Side-chain replacements in a minibinder for phosphopantetheine adenylyltransferase

The target was phosphopantetheine adenylyltransferase from Actinomycetota.

Target sequence: MAVAFYPGSFDPFHLGHLDVVEQAVSLFGELVIGVMHNPAKPSGMFNPEERAELIRESTVHLGNAVCVATYEGLTVEVAARINASMIVKSARTGADFEIEQQMAHTNNAATGIETVLLFSRPERSFISSTYIRQFANYAGPIKTPMVPAPVLKALIAKQSKGAK

Starting binder, the initial reference: DDDDDEAKLKFILKKAKEMLQTLMAEAGDHSSKVFKVVMERIDEVEKDPNREDVRPVLAAVVGLKREAVFDDDDDDEELFEFLRSQ

Backbone model:
């Protein structure tokens, strides 16, 4: 059985990410979701442990097929350490695709580990963590769902504290 | 015209190499296989620079910077715009 590794900052986890997670579980059976962080850098909107818990709450419907953990270091080094058979990534733009393509080539040349690109549904392809953080700081929740319910609750809670 | 393009490509490769060296120093990692792969590609492309070879190298360096920094900041946007314009 192949073990797929899906790395990201996930700050925050959103419906585009969830779509990729669901596809990866359907295709590969098991998925490790890696919340990647650099402890020398300030936390973003959520700290890595908060991000991991929000992902777990957002993926309860997938049961034991999903494992969520926090990691430091480069994607391919973590993938090798956990004996992943593949890295799962996605891309939203042509520029992101070019970067991910070259990272896949580089990681394979260094370690032999392969990368699979999965694409979120077209209606979710505009969603980005940066966009969500910008809205949370200035405009609040939008009418179109962008995040799973646990993440929305956490965003609202942060917005209420920041308003004070 | 062609001389001007070669000079620009050499400058971009120099900047990419400097960025990679900085990332290698900051990573402080016990293993650097992925950095070696990219550095060897930079060294190879420097022998006869052209747009088709420089673009993938730049993309790889940007990808490594994204992972090593784990930063949603768009301070790499100049490199992104250059990559897209090639």

All structures and outcomes described here were predicted by computation, and none was measured.

The first variant combined Ala59→Tyr + Glu67→Tyr + Phe70→Leu, and predicted affinity fell sharply. Binder Glu67 had hydrogen-bonded to both the backbone and side chain of target Thr75. Tyrosine gave up these bonds for one to target Glu100. Binder Leu70 gained a backbone bond to target Ser9, but positions 68 and 70 lost their hold on target Asn38, while binder Tyr59 added packing against target Glu98. The new contacts apparently did not make up for the old.

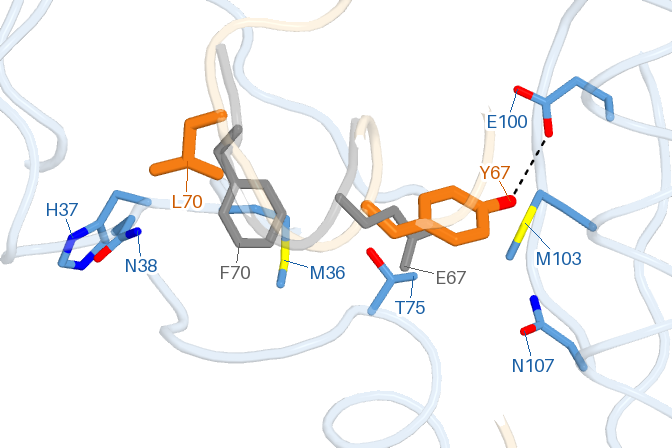
Glu67→Tyr and Phe70→Leu near target Met36, His37, Asn38, Thr75 and Glu100, with old side chains gray, new ones orange and target residues blue. In every panel, a dashed line is a polar contact in that particular model; a bond that most other predictions lack is treated as absent in the text.

Ser31→Pro + Gly63→Lys + Phe70→Tyr made the design much less likely to bind, by the model. Binder Lys63 formed a salt bridge with target Glu100 but lay close to target Lys89, where like charges may have repelled. Binder Tyr70 only grazed target Asn38, whereas phenylalanine had rested against Met36, His37 and Asn38 of that loop. The proline made no lasting contact, and binder Arg66 lost its salt bridge to target Asp96.

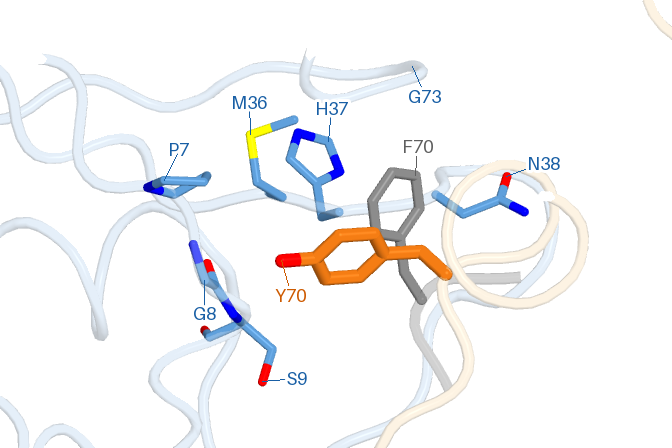
Phe70→Tyr beside target Ser9, Met36, His37 and Asn38.

With Arg41→Ile + Arg55→Leu, predicted affinity fell. Binder position 41 had no persistent contact in either form. Binder Arg55, however, had paired with target Glu98, and uncharged leucine offered nothing in its place. That lost salt bridge was the likeliest cause, although binder Val62 also came away from target Ile99.

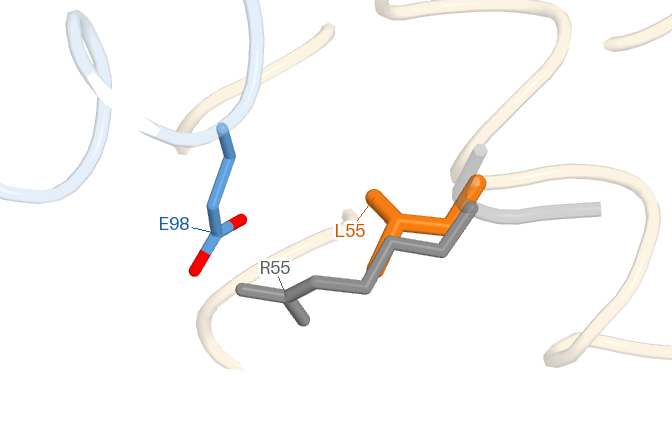
Arg55→Leu beside target Glu98.

Phe35→Tyr + Val62→Met left predicted affinity about the same, so the reference stayed. The aromatic ring at binder position 35 still lay against target Leu74, and methionine took over valine's contact with target Ile99. Both sites seemed to tolerate another side chain that supplied a similar nonpolar surface.

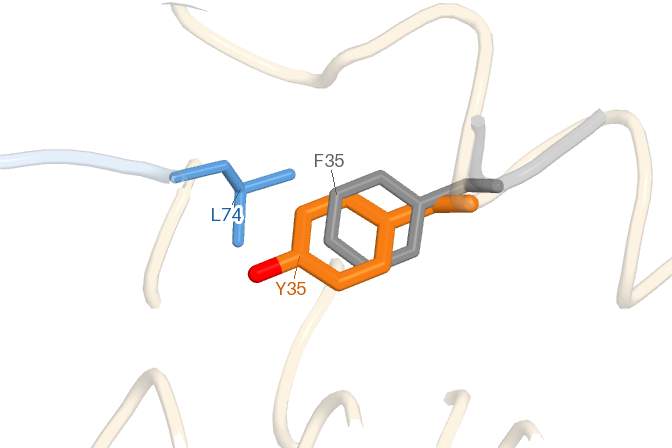
Phe35→Tyr next to target Leu74.

The variant Asp29→Asn + Glu67→Asp was about as likely to bind as the reference, by the model, and was not kept. Binder position 29 remained without a stable partner. Aspartate, one methylene shorter than glutamate, preserved both hydrogen bonds to target Thr75 and touched target Leu74 in place of Met103. This suggested that the carboxylate mattered more than the length of its stem.

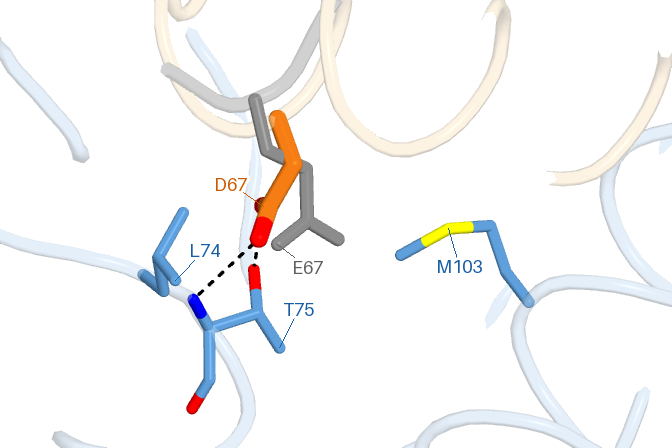
Glu67→Asp with target Leu74, Thr75 and Met103.

After Asp3→Gly + Pro56→Arg, predicted affinity was essentially unchanged, and the reference stood. Binder position 3 did not engage the target. Arginine leaned on target Gln102 as proline had, and its charge found no salt bridge, so this contact appeared undemanding about side-chain chemistry.

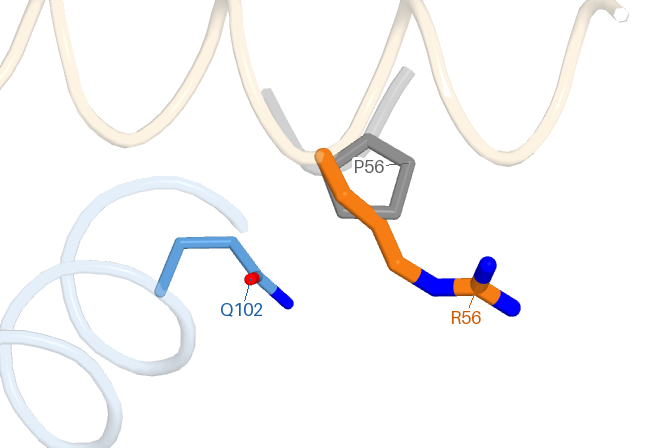
Pro56→Arg beside target Gln102.

Lys33→Tyr + Pro56→Leu + Val69→Ile lowered predicted affinity. The tyrosine maintained contact with target Ala110 and the leucine with target Gln102, while the isoleucine only brushed target Asn38 and Lys41. The contacts changed too little to explain the decline.

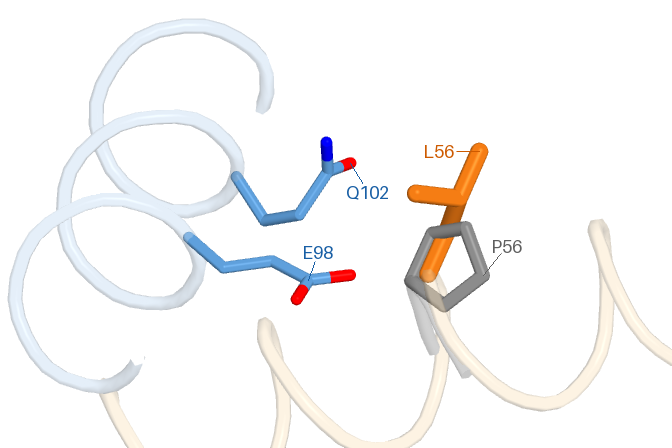
Pro56→Leu near target Glu98 and Gln102.

For Val34→His + Arg66→Tyr, predicted affinity fell steeply. The binder could no longer be placed reliably on the target, so its new contacts were unknown. In the reference, binder Val34 had rested on target Leu74, and binder Arg66 had formed a salt bridge with target Asp96. Putting a polar ring at a hydrophobic contact and removing a paired charge could each have done harm, and this variant did not separate them.

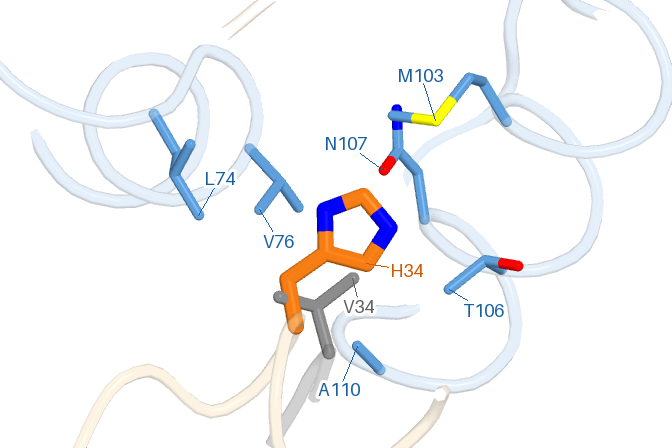
Val34→His with target Leu74, Val76, Thr106 and Ala110.

The model rated Val37→Trp + Ala60→Gly less likely to bind. Binder Val37 had fitted against target Ala109 and Ala110, whereas the much larger tryptophan met target Thr106 and Ala109. Glycine lost alanine's faint contact with target Thr106. A poorer fit of the bulky ring was one possible cause, and loosening of the binder's third helix by glycine was another.

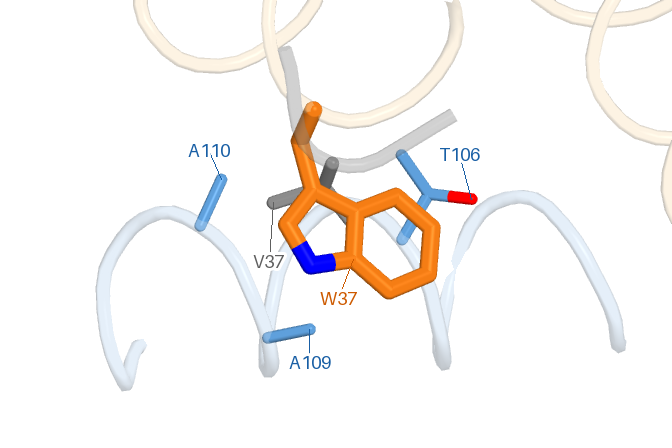
Val37→Trp near target Thr106, Ala109 and Ala110.

When Val38→Lys + Pro56→Ala + Ala68→Phe were introduced, predicted affinity dropped. Binder Phe68 reached target Leu74, but the backbone hydrogen bond from this position to target Asn38 disappeared. Binder Lys38 still met target Thr106, though with a charge that had no partner on the target, and binder Ala56 still met target Gln102. Binder Val37 slipped off target Ala110. The lost bond and the unpaired charge were both plausible costs.

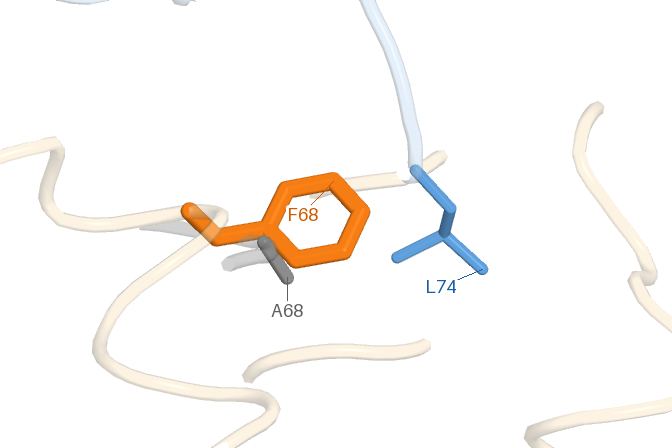
Ala68→Phe beside target Leu74.

With Pro56→Ala + Ala68→Val + Asp75→Glu, predicted affinity rose, and this variant became the reference. Unlike phenylalanine, valine at binder position 68 preserved the backbone bond to target Asn38. Binder Ala56 stayed against target Gln102, binder Glu75 had no lasting contact, and binder Phe80 left target Ile99. These contacts did not account for the gain. Alanine generally suits a helix better than proline, but the same replacement had been in the preceding, poorer variant and could not be credited alone.

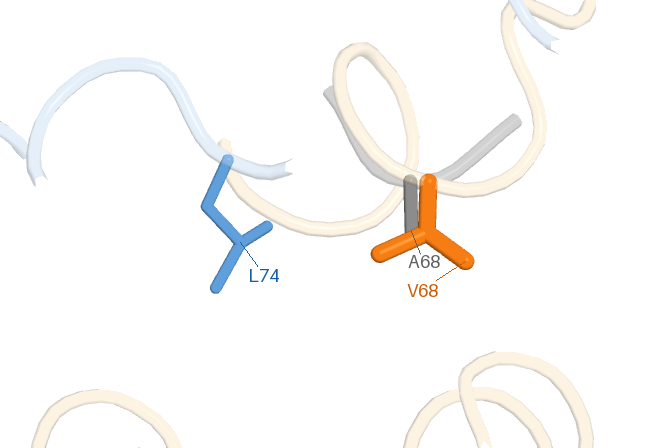
Ala68→Val beside target Leu74.

Lys14→Ser + Ala60→Thr held predicted affinity level with the new reference and was not carried forward. Binder position 14 lay outside the interface. Threonine made firmer contact with target Thr106, but binder Val37 and Val38 lost theirs with that residue. Similarly, binder Phe80 replaced Leu83 against target Ile99, and binder Arg84 gained a salt bridge to target Glu98. Gains and losses seemed to cancel.

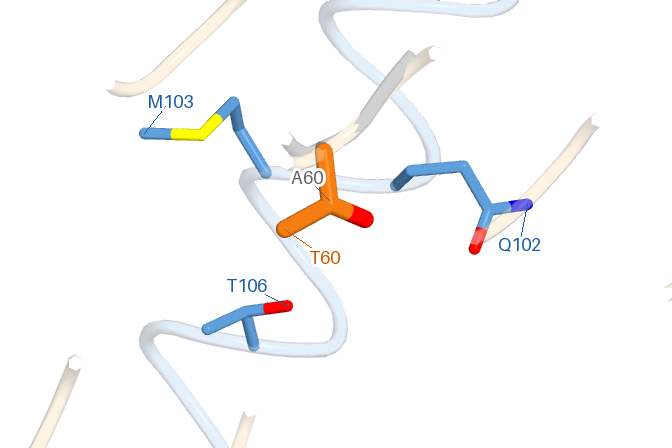
Ala60→Thr with target Gln102, Met103 and Thr106.

Ala7→Gly + Phe70→Ala made the design more likely to bind, by the model, and both replacements entered the reference. Binder position 7 made no contact that persisted. In the previous reference, binder Phe70 had only skimmed target Ser9, whereas alanine settled against target His37 and Asn38. Nearby, binder Asp72 gained packing against target Gly8 and hydrogen bonds to target Ser9. Removing the large ring may have let the binder's loop sit closer, although neither replacement was tested alone.

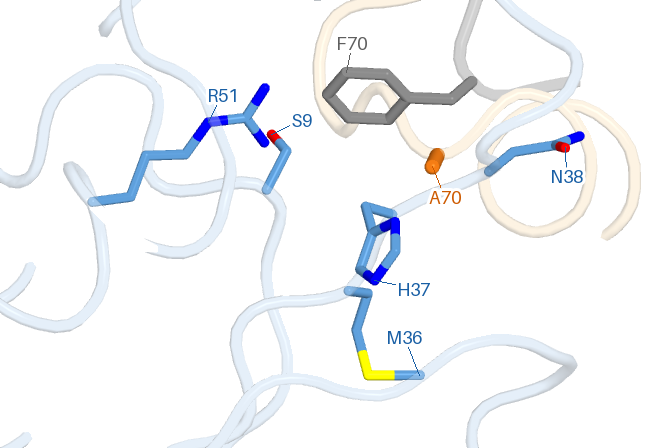
Phe70→Ala near target Ser9, Met36, His37 and Asn38.

Ile42→Leu + Asp71→Val brought a fall in predicted affinity. Binder position 42 had no stable contact either way, and binder Asp71 had only lightly touched target Ser9 and Arg133. Its neighbor Asp72, however, lost its packing against target Gly8 and its side-chain bonds to target Ser9. The effect may therefore have been indirect, a shift of the loop that a new backbone bond from binder Ala70 to target Ser9 did not offset.

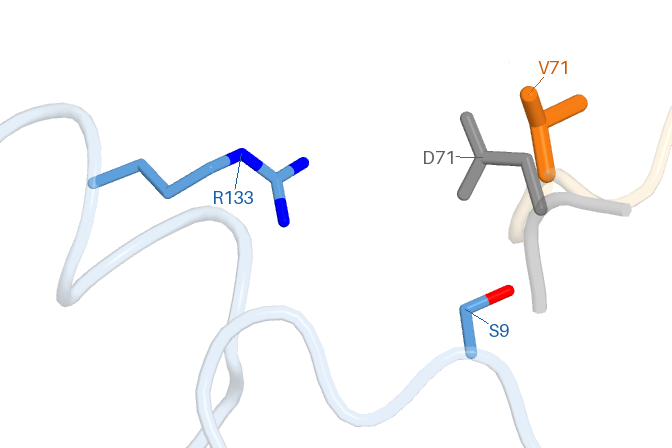
Asp71→Val with target Ser9 and Arg133.

The variant Glu26→Met + Arg55→Gln + Arg66→Gln was less likely to bind, according to the model. The original residues had formed salt bridges with target Lys41, Glu98 and Asp96, respectively. All were lost, although binder Gln55 still hydrogen-bonded to target Glu98 and binder Asp71 took over the pairing with target Lys41. Binder Glu77 now lay near the like-charged target Asp96, and binder Asp72 lost bonds to target Ser9. Poorer charge complementarity was a reasonable explanation.

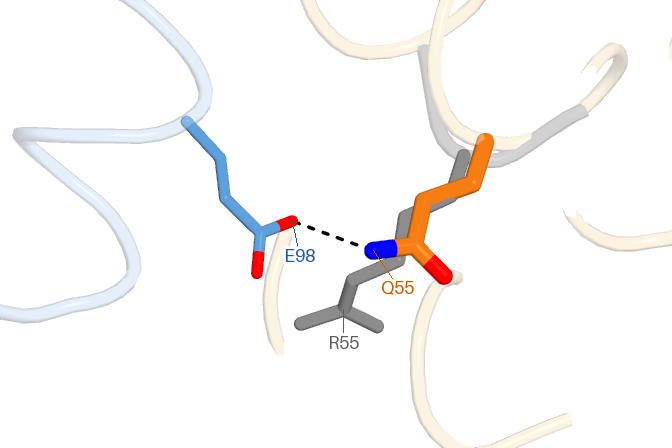
Arg55→Gln beside target Glu98.

Following Ala59→Gly + Ala70→Ser, predicted affinity fell. The methyl group of binder Ala59 had nestled against target Ile99 and Gln102, which glycine scarcely reached. The more polar serine gave up alanine's contacts with target His37 and Asn38, and binder Asp72 again lost part of its hold on target Gly8 and Ser9. Either alanine, or both, may have provided useful packing despite its small size.

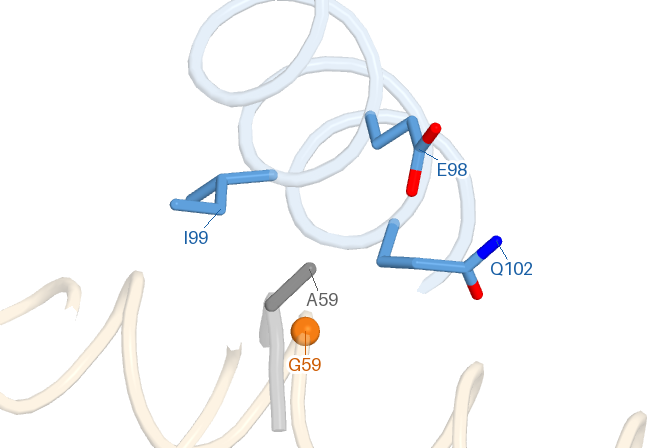
Ala59→Gly near target Glu98, Ile99 and Gln102.

The best design overall carried Ala7→Gly + Pro56→Ala + Ala68→Val + Phe70→Ala + Asp75→Glu. Its predicted affinity was higher than that of the starting binder, and its interface was modelled with confidence.

Final binder sequence: DDDDDEGKLKFILKKAKEMLQTLMAEAGDHSSKVFKVVMERIDEVEKDPNREDVRAVLAAVVGLKREVVADDDDEDEELFEFLRSQ

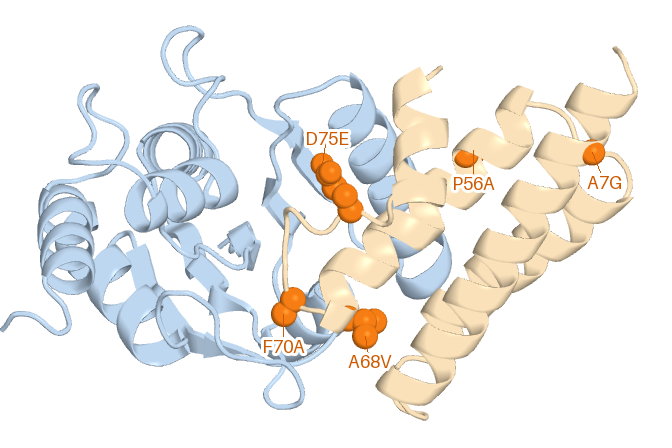
The final complex, with the target pale blue, the binder pale orange and side chains that differ from the start shown as orange spheres.

Against this target, the predictions favored a largely nonpolar center built from the binder's helices. Binder Val34 and Phe35 covered target Leu74, while binder Val37 and Val38 met the surface formed by target Thr106, Ala109 and Ala110. Binder Ala59, Val62, Phe80 and Leu83 gathered around target Ile99, and binder Leu64 met target Met103. Tyrosine at binder position 35 and methionine at 62 were tolerated.

Around this center they favored matched polar groups: binder Arg55 and Arg66 opposite target Glu98 and Asp96, binder Glu26 opposite target Lys41, and a carboxylate of either length at binder position 67 for target Thr75. They also favored compact nonpolar side chains at binder positions 68 and 70, beside target His37 and Asn38, with the following loop placed so that binder Asp72 and Asp73 could hydrogen-bond to target Ser9 and Thr130, respectively.

The features to avoid, by the model, were removal of the paired charges, large rings at binder positions 37, 59, 67 and 68, histidine at 34, lysine at 38 or 63, glycine at helical positions 59 and 60, and changes that drew binder Asp72 away from the target. Because every variant combined replacements, each of these single-position preferences remained an inference.